Engineer: The target is a helix-turn-helix domain-containing protein from Gammaproteobacteria.

Target sequence: MTFNDWVDDVGGIKPAADLLGEKPRSVRSWYHAERAPRQRSAKNIIEKSGYRVDWSGIYQPIETARVKAEAPA

Starting minibinder: LSAEYRFKIAIFKYNLDYYKRKLKEAEAASGDLSDLIEELESKIDEGESRLAELEAAGPDSSTREEKMDAIDEVEGEILDVIDAIEEAEAAAQ

A model of the two together, with the target as the first chain:
């Protein structure tokens, strides 16, 4: 499942941040694809989700947003 | 191995755009945060230097992982300064 699906499933940004031991602002930034999690944070997400979220579920939305941001160039 | 290298570069470049936007927002909104704004700009410049070193080293460099770790560390430092700026802006409300 995607990171966003998992965040919604656990009750939103605050509950997800508590489960991950991450700052709510970081989870919000990831949830909205404003920036990507660092590799350390991505590994933590995968582990804390019980492997329900995978690498693709974290980074594919970011890659999509990144490609759109580059397109006008 | 090579895919991880290219992915790290692409993701950090994406995050650098985010960090530069936060810098510009802070510059536009700030009256009294010049020290934090200067620190953010300095850390972003450091991040760009670490990126250039990783790009120059190439995917097969014996120092590849060390350079990737250095990017992760400077990224954490950038985020800490952004958090400090945002907290200071909220307190000035």
């Amino acid at each position: 499942m995607t990171f966003n699906d998992w965040v919604d499933d656990v009750g939103g940004i605050k509950p997800a941040a508590d489960l991950l031991g991450e700052k709510p602002r970081s989870v919000r930034s990831w949830y909205h694809a404003e920036r990507a999690p660092r590799q350390r944070s991505a590994k933590n997400i995968i582990e804390k989700s019980g492997y329900r979220v995978d690498w693709s579920g974290i980074y594919q939305p970011i890659e999509t947003a990144r490609v759109k941001a580059e397109a006008p160039a | 191995l090579s895919a991880e290298y290219r992915f790290k570069i692409a993701i950090f470049k994406y995050n650098l755009d985010y960090y530069k936007r936060k810098l510009k927002e802070a510059e536009a909104a700030s009256g009294d945060l010049s020290d934090l704004i200067e620190e953010l700009e300095s850390k972003i410049d450091e991040g760009e230097s670490r990126l250039a070193e990783l790009e120059a080293a190439g995917p097969d460099s014996s120092t590849r992982e060390e350079k990737m770790d250095a990017i992760d560390e400077v990224e954490g430092e950038i985020l800490d300064v952004i958090d400090a700026i945002e907290e200071a802006e909220a307190a000035a409300q």

Analyst: All structures and outcomes discussed here are computed predictions, unverified by measurement.

Engineer: In the binder, Ile11 rests against target Ala36 and Tyr59, Asn15 hydrogen-bonds to the Ala36 backbone, and Glu87 pairs with target Arg25. How would you describe the impact of I11D+N15D+E87A?

Analyst: Strongly negative, by prediction, so the starting design remains the parent. No reliable pose emerges, though burying new charges near a nonpolar patch is a plausible cost.

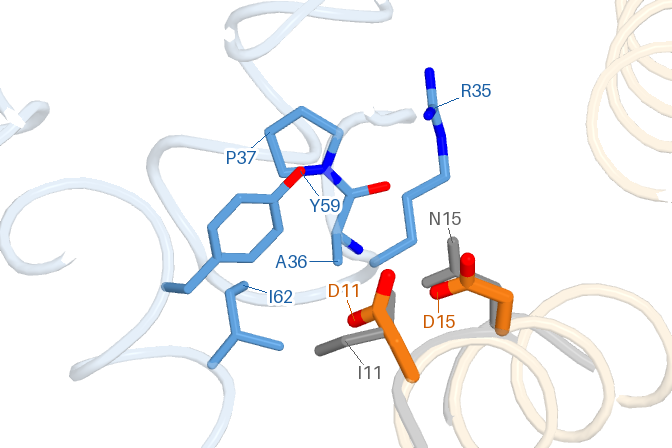
N15D and I11D overlaid on the parent's pose near target Ala36 and Tyr59, with old side chains gray, new ones orange and target residues blue. Here and below, any dashes link polar atoms that lie close in one sampled model; some don't hold up in repeat predictions, and the text doesn't count them.

Engineer: Binder Tyr19 grazes target Arg35, and Glu75 lies against target Arg38. Is Y19V+E75K beneficial, detrimental or neutral?

Analyst: Detrimental, as modelled. The mutant's placement is uncertain, but lysine might repel Arg38.

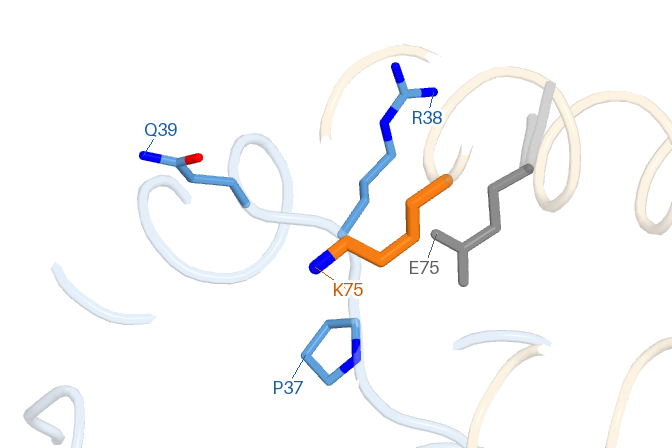
E75K near target Pro37, Arg38 and Gln39.

Engineer: Binder Tyr14 and Asn15 hydrogen-bond to the target backbone at Ala33 and Ala36, while Gly76 skims target Arg38. Can Y14F+N15Q+G76A be regarded as beneficial?

Analyst: No, it is predicted to be very detrimental. There is no dependable pose, but removing the hydroxyl and lengthening the amide side chain could disturb both bonds.

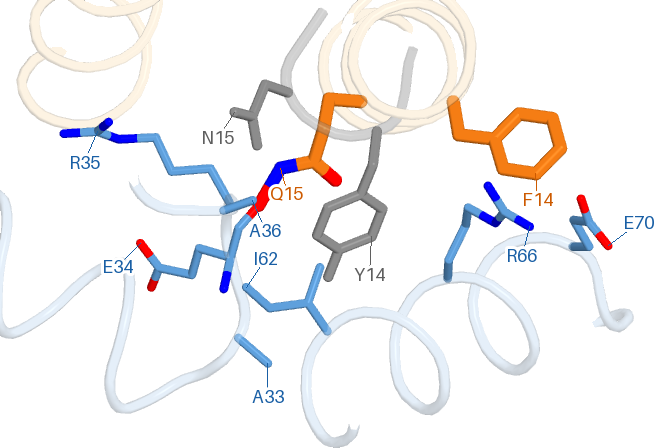
Y14F and N15Q near target Ala33, Arg35 and Ala36.

Engineer: Binder Leu79 leans on target Arg35, while Met68 and Glu89 have no lasting target contact. Does M68L+L79V+E89I make the association less stable?

Analyst: No, it is expected to become more stable, and this mutant is now the parent. Val79 still meets Arg35, and the other two stay out of contact. A smaller nonpolar group seems sufficient there, but the contacts don't explain the gain.

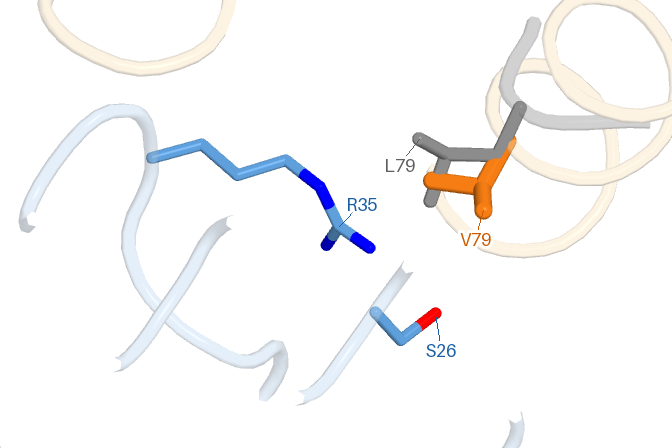
L79V beside target Ser26 and Arg35.

Engineer: Binder Leu1 has no steady partner, and Ile11, on the first helix, now touches target Tyr59. Which way does binding move with L1M+I11M?

Analyst: Upward in the prediction, and both changes carry forward. Met1 stays free, while Met11 reaches target Ala36, Tyr59, Glu63 and Arg66. Flexible, unbranched methionine may fit this patch better than isoleucine, although its effect isn't isolated.

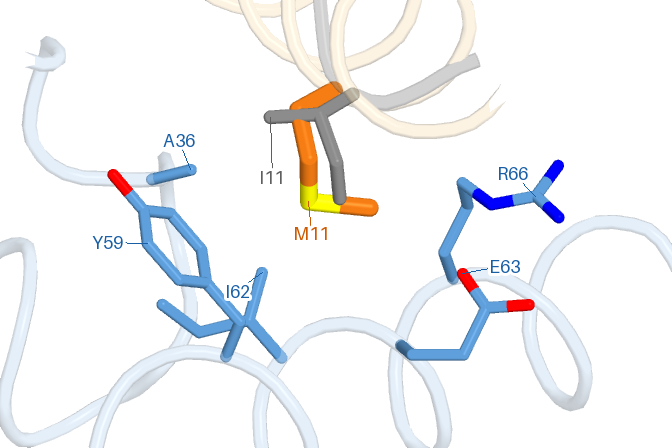
I11M among target Ala36, Tyr59, Glu63 and Arg66.

Engineer: Thr63 and Ile78, on the binder's third helix, make no sustained target contact. Would T63L+I78A be a stronger or weaker candidate?

Analyst: Stronger, as computed, so it becomes the parent. Neither new residue engages the target, yet binder Glu4 and Lys8 now meet target Trp55, and Phe7 reaches target Ser56. Binder Asp80 loses its salt bridge to target Lys23. The helices may settle differently against the target.

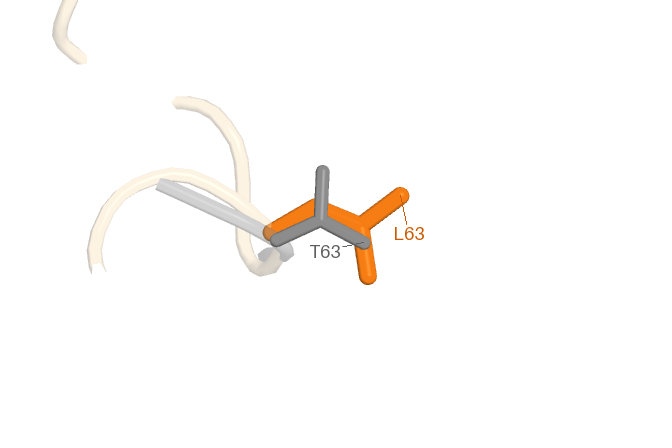
T63L with the old binder overlaid on the new pose and no target residue close enough to draw.

Engineer: Binder Phe7 covers target Trp55, Ser56 and Tyr59, Lys8 hydrogen-bonds to target Gln39, and Ala10 touches Tyr59. What is the impact of F7P+K8I+A10S?

Analyst: The predicted effect is negative. Pro7 keeps only Tyr59, and Ile8 and Ser10 hardly reach the target. Proline removes an aromatic face and probably distorts the helix too.

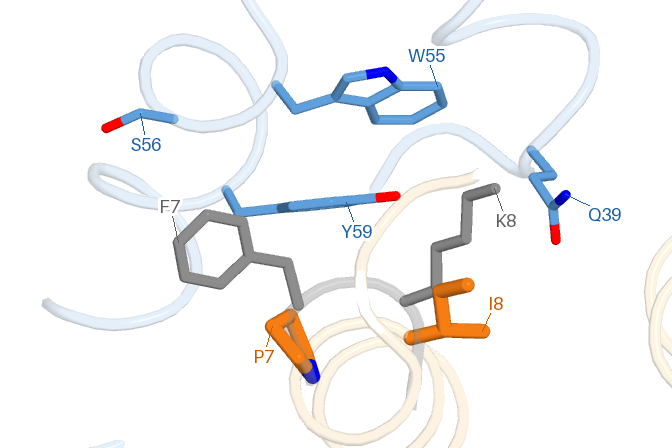
F7P and K8I near target Gln39, Trp55 and Tyr59.

Engineer: F7L+D69E+E86N alters that same phenylalanine, plus binder Asp69, bonded to target Gln39, and Glu86, paired with target Arg25. Which label fits?

Analyst: Detrimental, in the model. Leu7 retains Trp55 and Tyr59 but loses Ser56, and both polar links fade. Leucine may cover the patch less fully, and neutral asparagine cannot form a salt bridge.

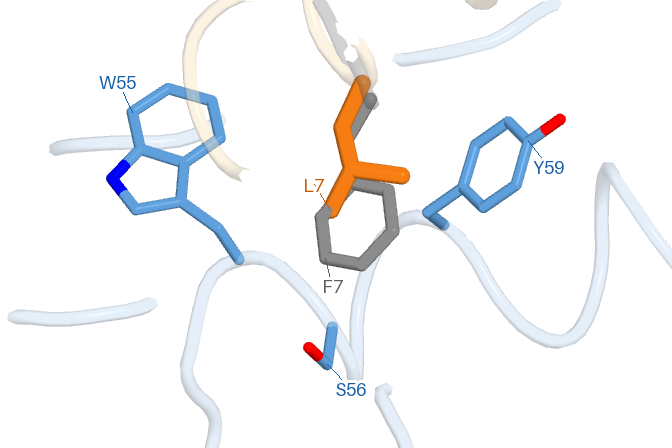
F7L against target Trp55, Ser56 and Tyr59.

Engineer: Binder Met11 now nestles among target Ala36, Trp55, Ile58, Tyr59 and Ile62, while Glu75 touches target Arg38. Does M11W+E75W help engagement?

Analyst: No, it is predicted to hurt badly. Trp11 hydrogen-bonds to target Glu63 but keeps only Tyr59 of its old partners, and binder Phe7 leaves Trp55. Trp75 bonds to the Ala36 backbone. The ring at position 11 may be too bulky for the hollow, a cost that new hydrogen bonds need not repay.

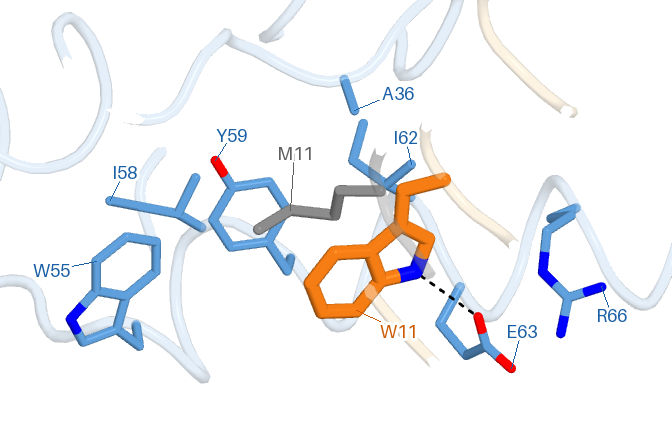
M11W near target Trp55, Tyr59 and Glu63.

Engineer: A10V+M11F+D69P replaces that methionine along with binder Ala10, against target Tyr59, and Asp69, bonded to target Gln39. Is the association less stable?

Analyst: Yes, far less stable by prediction. Phe11 misses target Trp55 and Ile58, Val10 shifts to target Arg66, and Pro69 has no partner. Again a rigid ring seems to fit worse than methionine, though the other changes may share the blame.

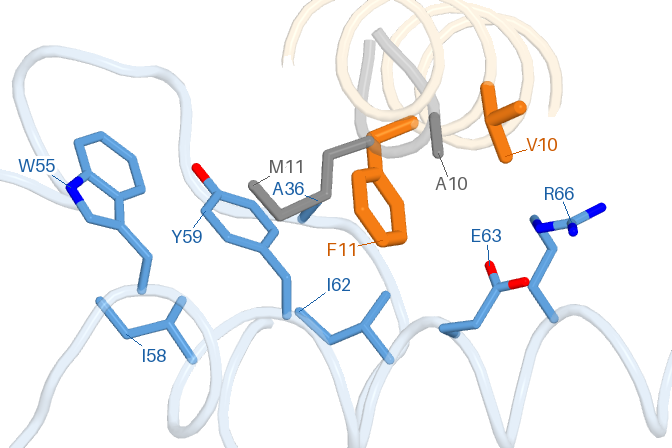
M11F and A10V near target Tyr59, Ile62 and Arg66.

Engineer: Binder Tyr5, Asp45 and Glu66, one on each helix, have no persistent target contact. In which direction does Y5E+D45A+E66K move binding?

Analyst: Upward, as modelled, making this the parent. The new residues also stay off the target. Target Gln39 now bonds to the backbone of binder Leu68 in place of Lys8 and Asp69. The contacts offer no clear explanation, though altered surface charge or helix stability might contribute.

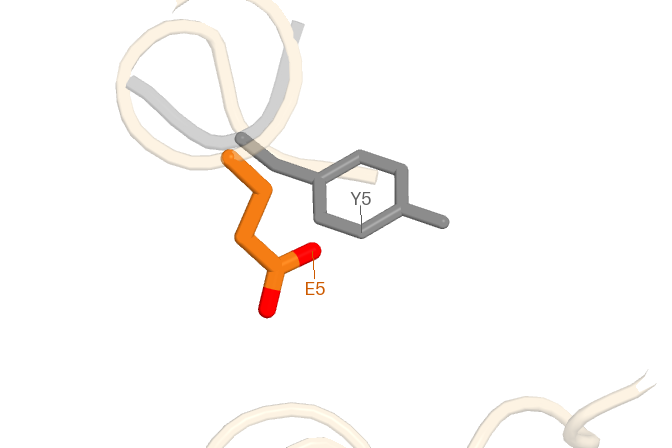
Y5E, with no target residue near enough to show.

Engineer: Binder Asp69 now lacks a steady partner, and Glu75 only brushes target Arg38. Is D69P+E75Q a stronger or weaker candidate?

Analyst: Weaker, the prediction suggests. Gln75 settles against Arg38 and binder Glu73 pairs with it, but Glu86 loses target Arg25. Pro69 makes no contact and, lacking a backbone amide hydrogen, may strain the third helix.

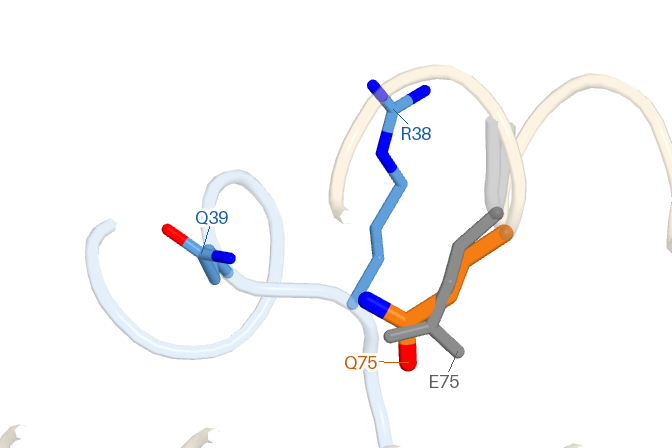
E75Q beside target Arg38 and Gln39.

Engineer: Binder Glu4 rests on target Trp55, Asn15 bonds to the target's Ala36 backbone, and Lys22 grazes target Glu34. How does E4Y+N15D+K22P affect binding?

Analyst: Very negatively, as computed, and no trustworthy pose remains. Aspartate cannot donate a hydrogen bond as asparagine's amide can, and proline may disrupt the first helix.

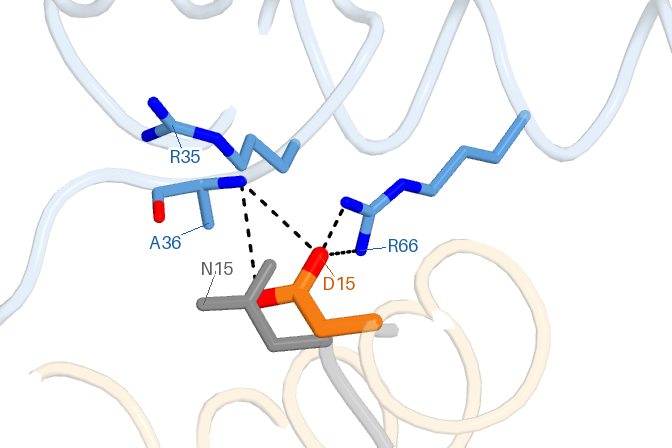
N15D near target Arg35, Ala36 and Arg66.

Engineer: Binder Tyr14 bonds to the target's Ala33 backbone and lies against its Arg35, Ile62 and Arg66. Binder Tyr18 covers target Glu34 and Arg35. How would you label Y14F+Y18R?

Analyst: Detrimental is the prediction. Phe14 keeps the packing but loses the hydrogen bond, which Arg18 takes over while leaving Arg35. That exchange apparently fails to replace what the two tyrosines supply.

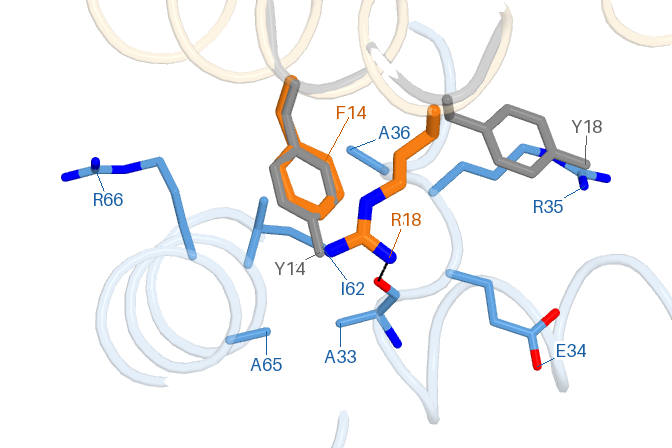
Y14F and Y18R around target Ala33, Glu34 and Arg35.

Engineer: K8S+A10L+Y14M also replaces Tyr14, with binder Lys8, against target Gln39 and Trp55, and Ala10, against target Tyr59. Can it count as beneficial?

Analyst: No, it is expected to be highly detrimental. Ser8 scarcely reaches its partners, while Leu10 keeps Tyr59. Met14 loses target Ala33 and Arg35 and leans toward Tyr59 and Glu63, suggesting that it cannot span the target's loop and helix as tyrosine does.

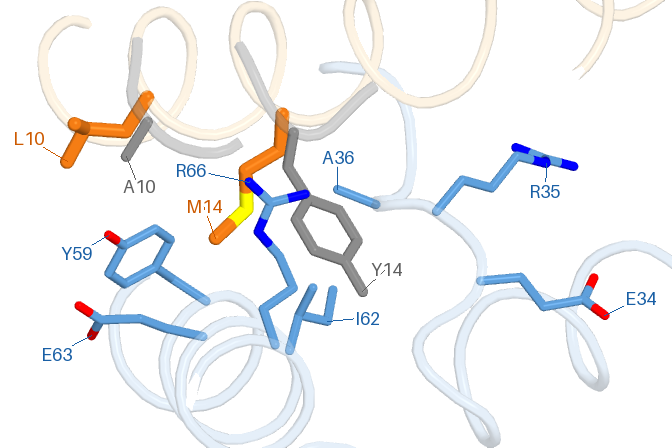
Y14M and A10L near target Tyr59, Ile62 and Arg66.

Engineer: Binder Asp72 forms a salt bridge with target Arg38 and bonds to the target backbone at Gln39 and Arg40. Binder Lys8 touches Gln39 and Trp55. Does K8Y+D72F destabilize the association?

Analyst: Yes, severely in the model. Tyr8 keeps the same neighbours. Phe72 retains a bond from its own backbone to Arg38, but the salt bridge and the other bonds vanish. This positively charged site probably favors a compact carboxylate.

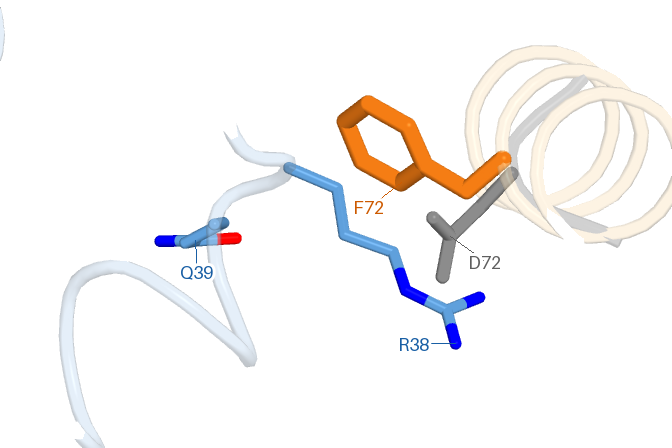
D72F near target Arg38 and Gln39, with the old binder overlaid on the new pose.

Engineer: Binder Glu4 contacts target Trp55, while Glu65 and Glu75 skim target Lys43 and Arg38. Which way does E4D+E65N+E75Y take binding?

Analyst: Sharply downward, by prediction. Asp4 keeps Trp55, Asn65 is out of contact, and Tyr75 lies against Arg38. These contacts don't account for the drop, though removing two acids near basic target residues could matter.

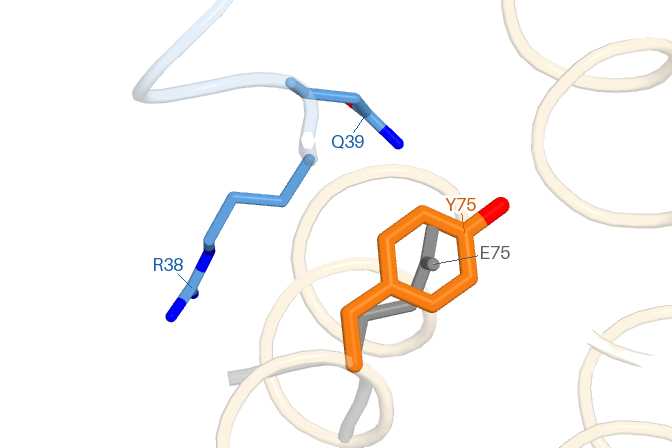
E75Y beside target Arg38 and Gln39.

Engineer: Binder Asn15 bonds to the target's Ala36 backbone, and Glu86 pairs with target Arg25. Would N15H+E86K be stronger or weaker?

Analyst: Much weaker, as modelled. His15 keeps the bond, but Lys86 abandons Arg25, and binder Met11 loses target Trp55 and Ile58. Charge reversal and a bulkier residue at position 15 may together unseat the binder.

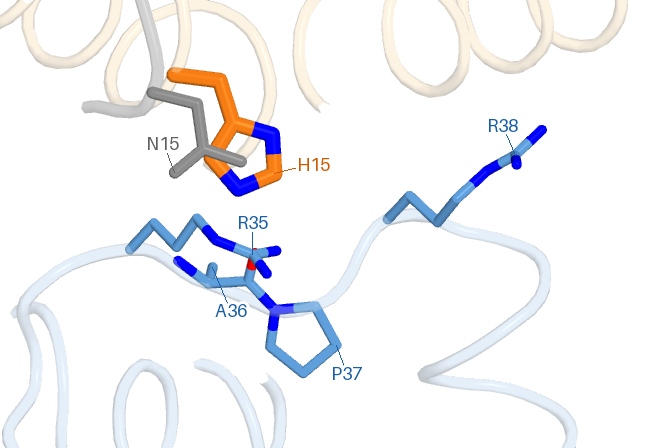
N15H beside target Arg35, Ala36 and Pro37.

Engineer: Binder Lys8 lies along target Gln39 and Trp55, and Tyr14 spans target Ala33, Arg35, Ile62 and Arg66. How would you describe the impact of K8F+Y14R?

Analyst: Strongly negative, according to the prediction. Phe8 keeps its neighbours. Arg14 pairs with target Glu63, but gives up the Ala33 bond and sits near Arg66, where like charges probably repel.

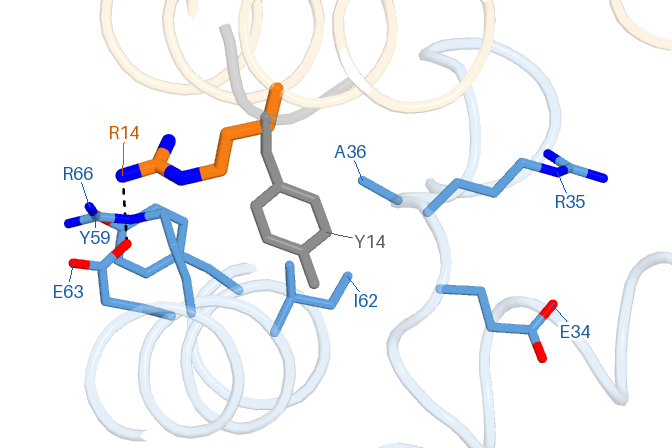
Y14R near target Ile62, Glu63 and Arg66.

Engineer: Which design comes out best overall?

Analyst: The one combining M68L+L79V+E89I, L1M+I11M, T63L+I78A and Y5E+D45A+E66K. It is predicted to be far better than the start, with a confidently modelled interface.

Final sequence: MSAEERFKIAMFKYNLDYYKRKLKEAEAASGDLSDLIEELESKIAEGESRLAELEAAGPDSSLREKKLDAIDEVEGEAVDVIDAIEEAIAAAQ

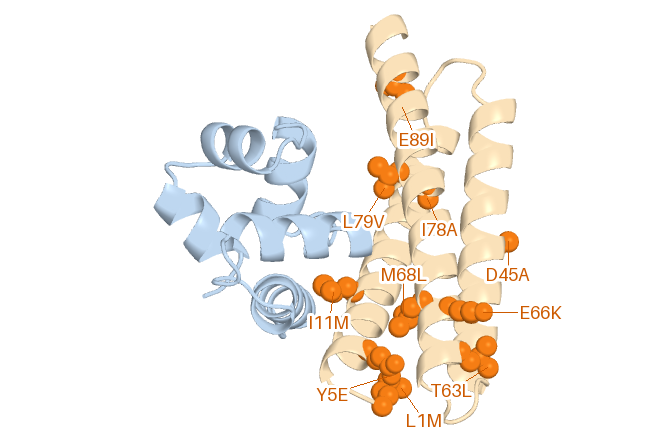
The final complex, with the target pale blue, the binder pale orange and side chains that differ from the start as orange spheres.

Engineer: What does this target want from a binder?

Analyst: On the binder's first helix, the predictions favor aromatic Phe7 and flexible, nonpolar Met11 against the target patch around Trp55 and Tyr59, flanked by Glu4, Lys8 and small Ala10. They also favor hydrogen-bonding side chains, Tyr14 and Asn15, facing the target backbone at Ala33 and Ala36, with the ring of binder Tyr18 covering the loop between them.

On the third helix, they favor acids facing the target's arginines: Asp72 at Arg38, Glu73 at Arg40, and Asp83 and Glu86 at Arg25. Binder Val79 supplies a modest nonpolar contact with target Arg35.

They disfavor prolines within helices, rings or an acid at position 11, replacing Tyr14 or Asn15, and removing or reversing the target-facing negative charges. Because every mutant combines changes, each preference is an inference, and several gains involve residues outside the interface for reasons the contacts leave unexplained.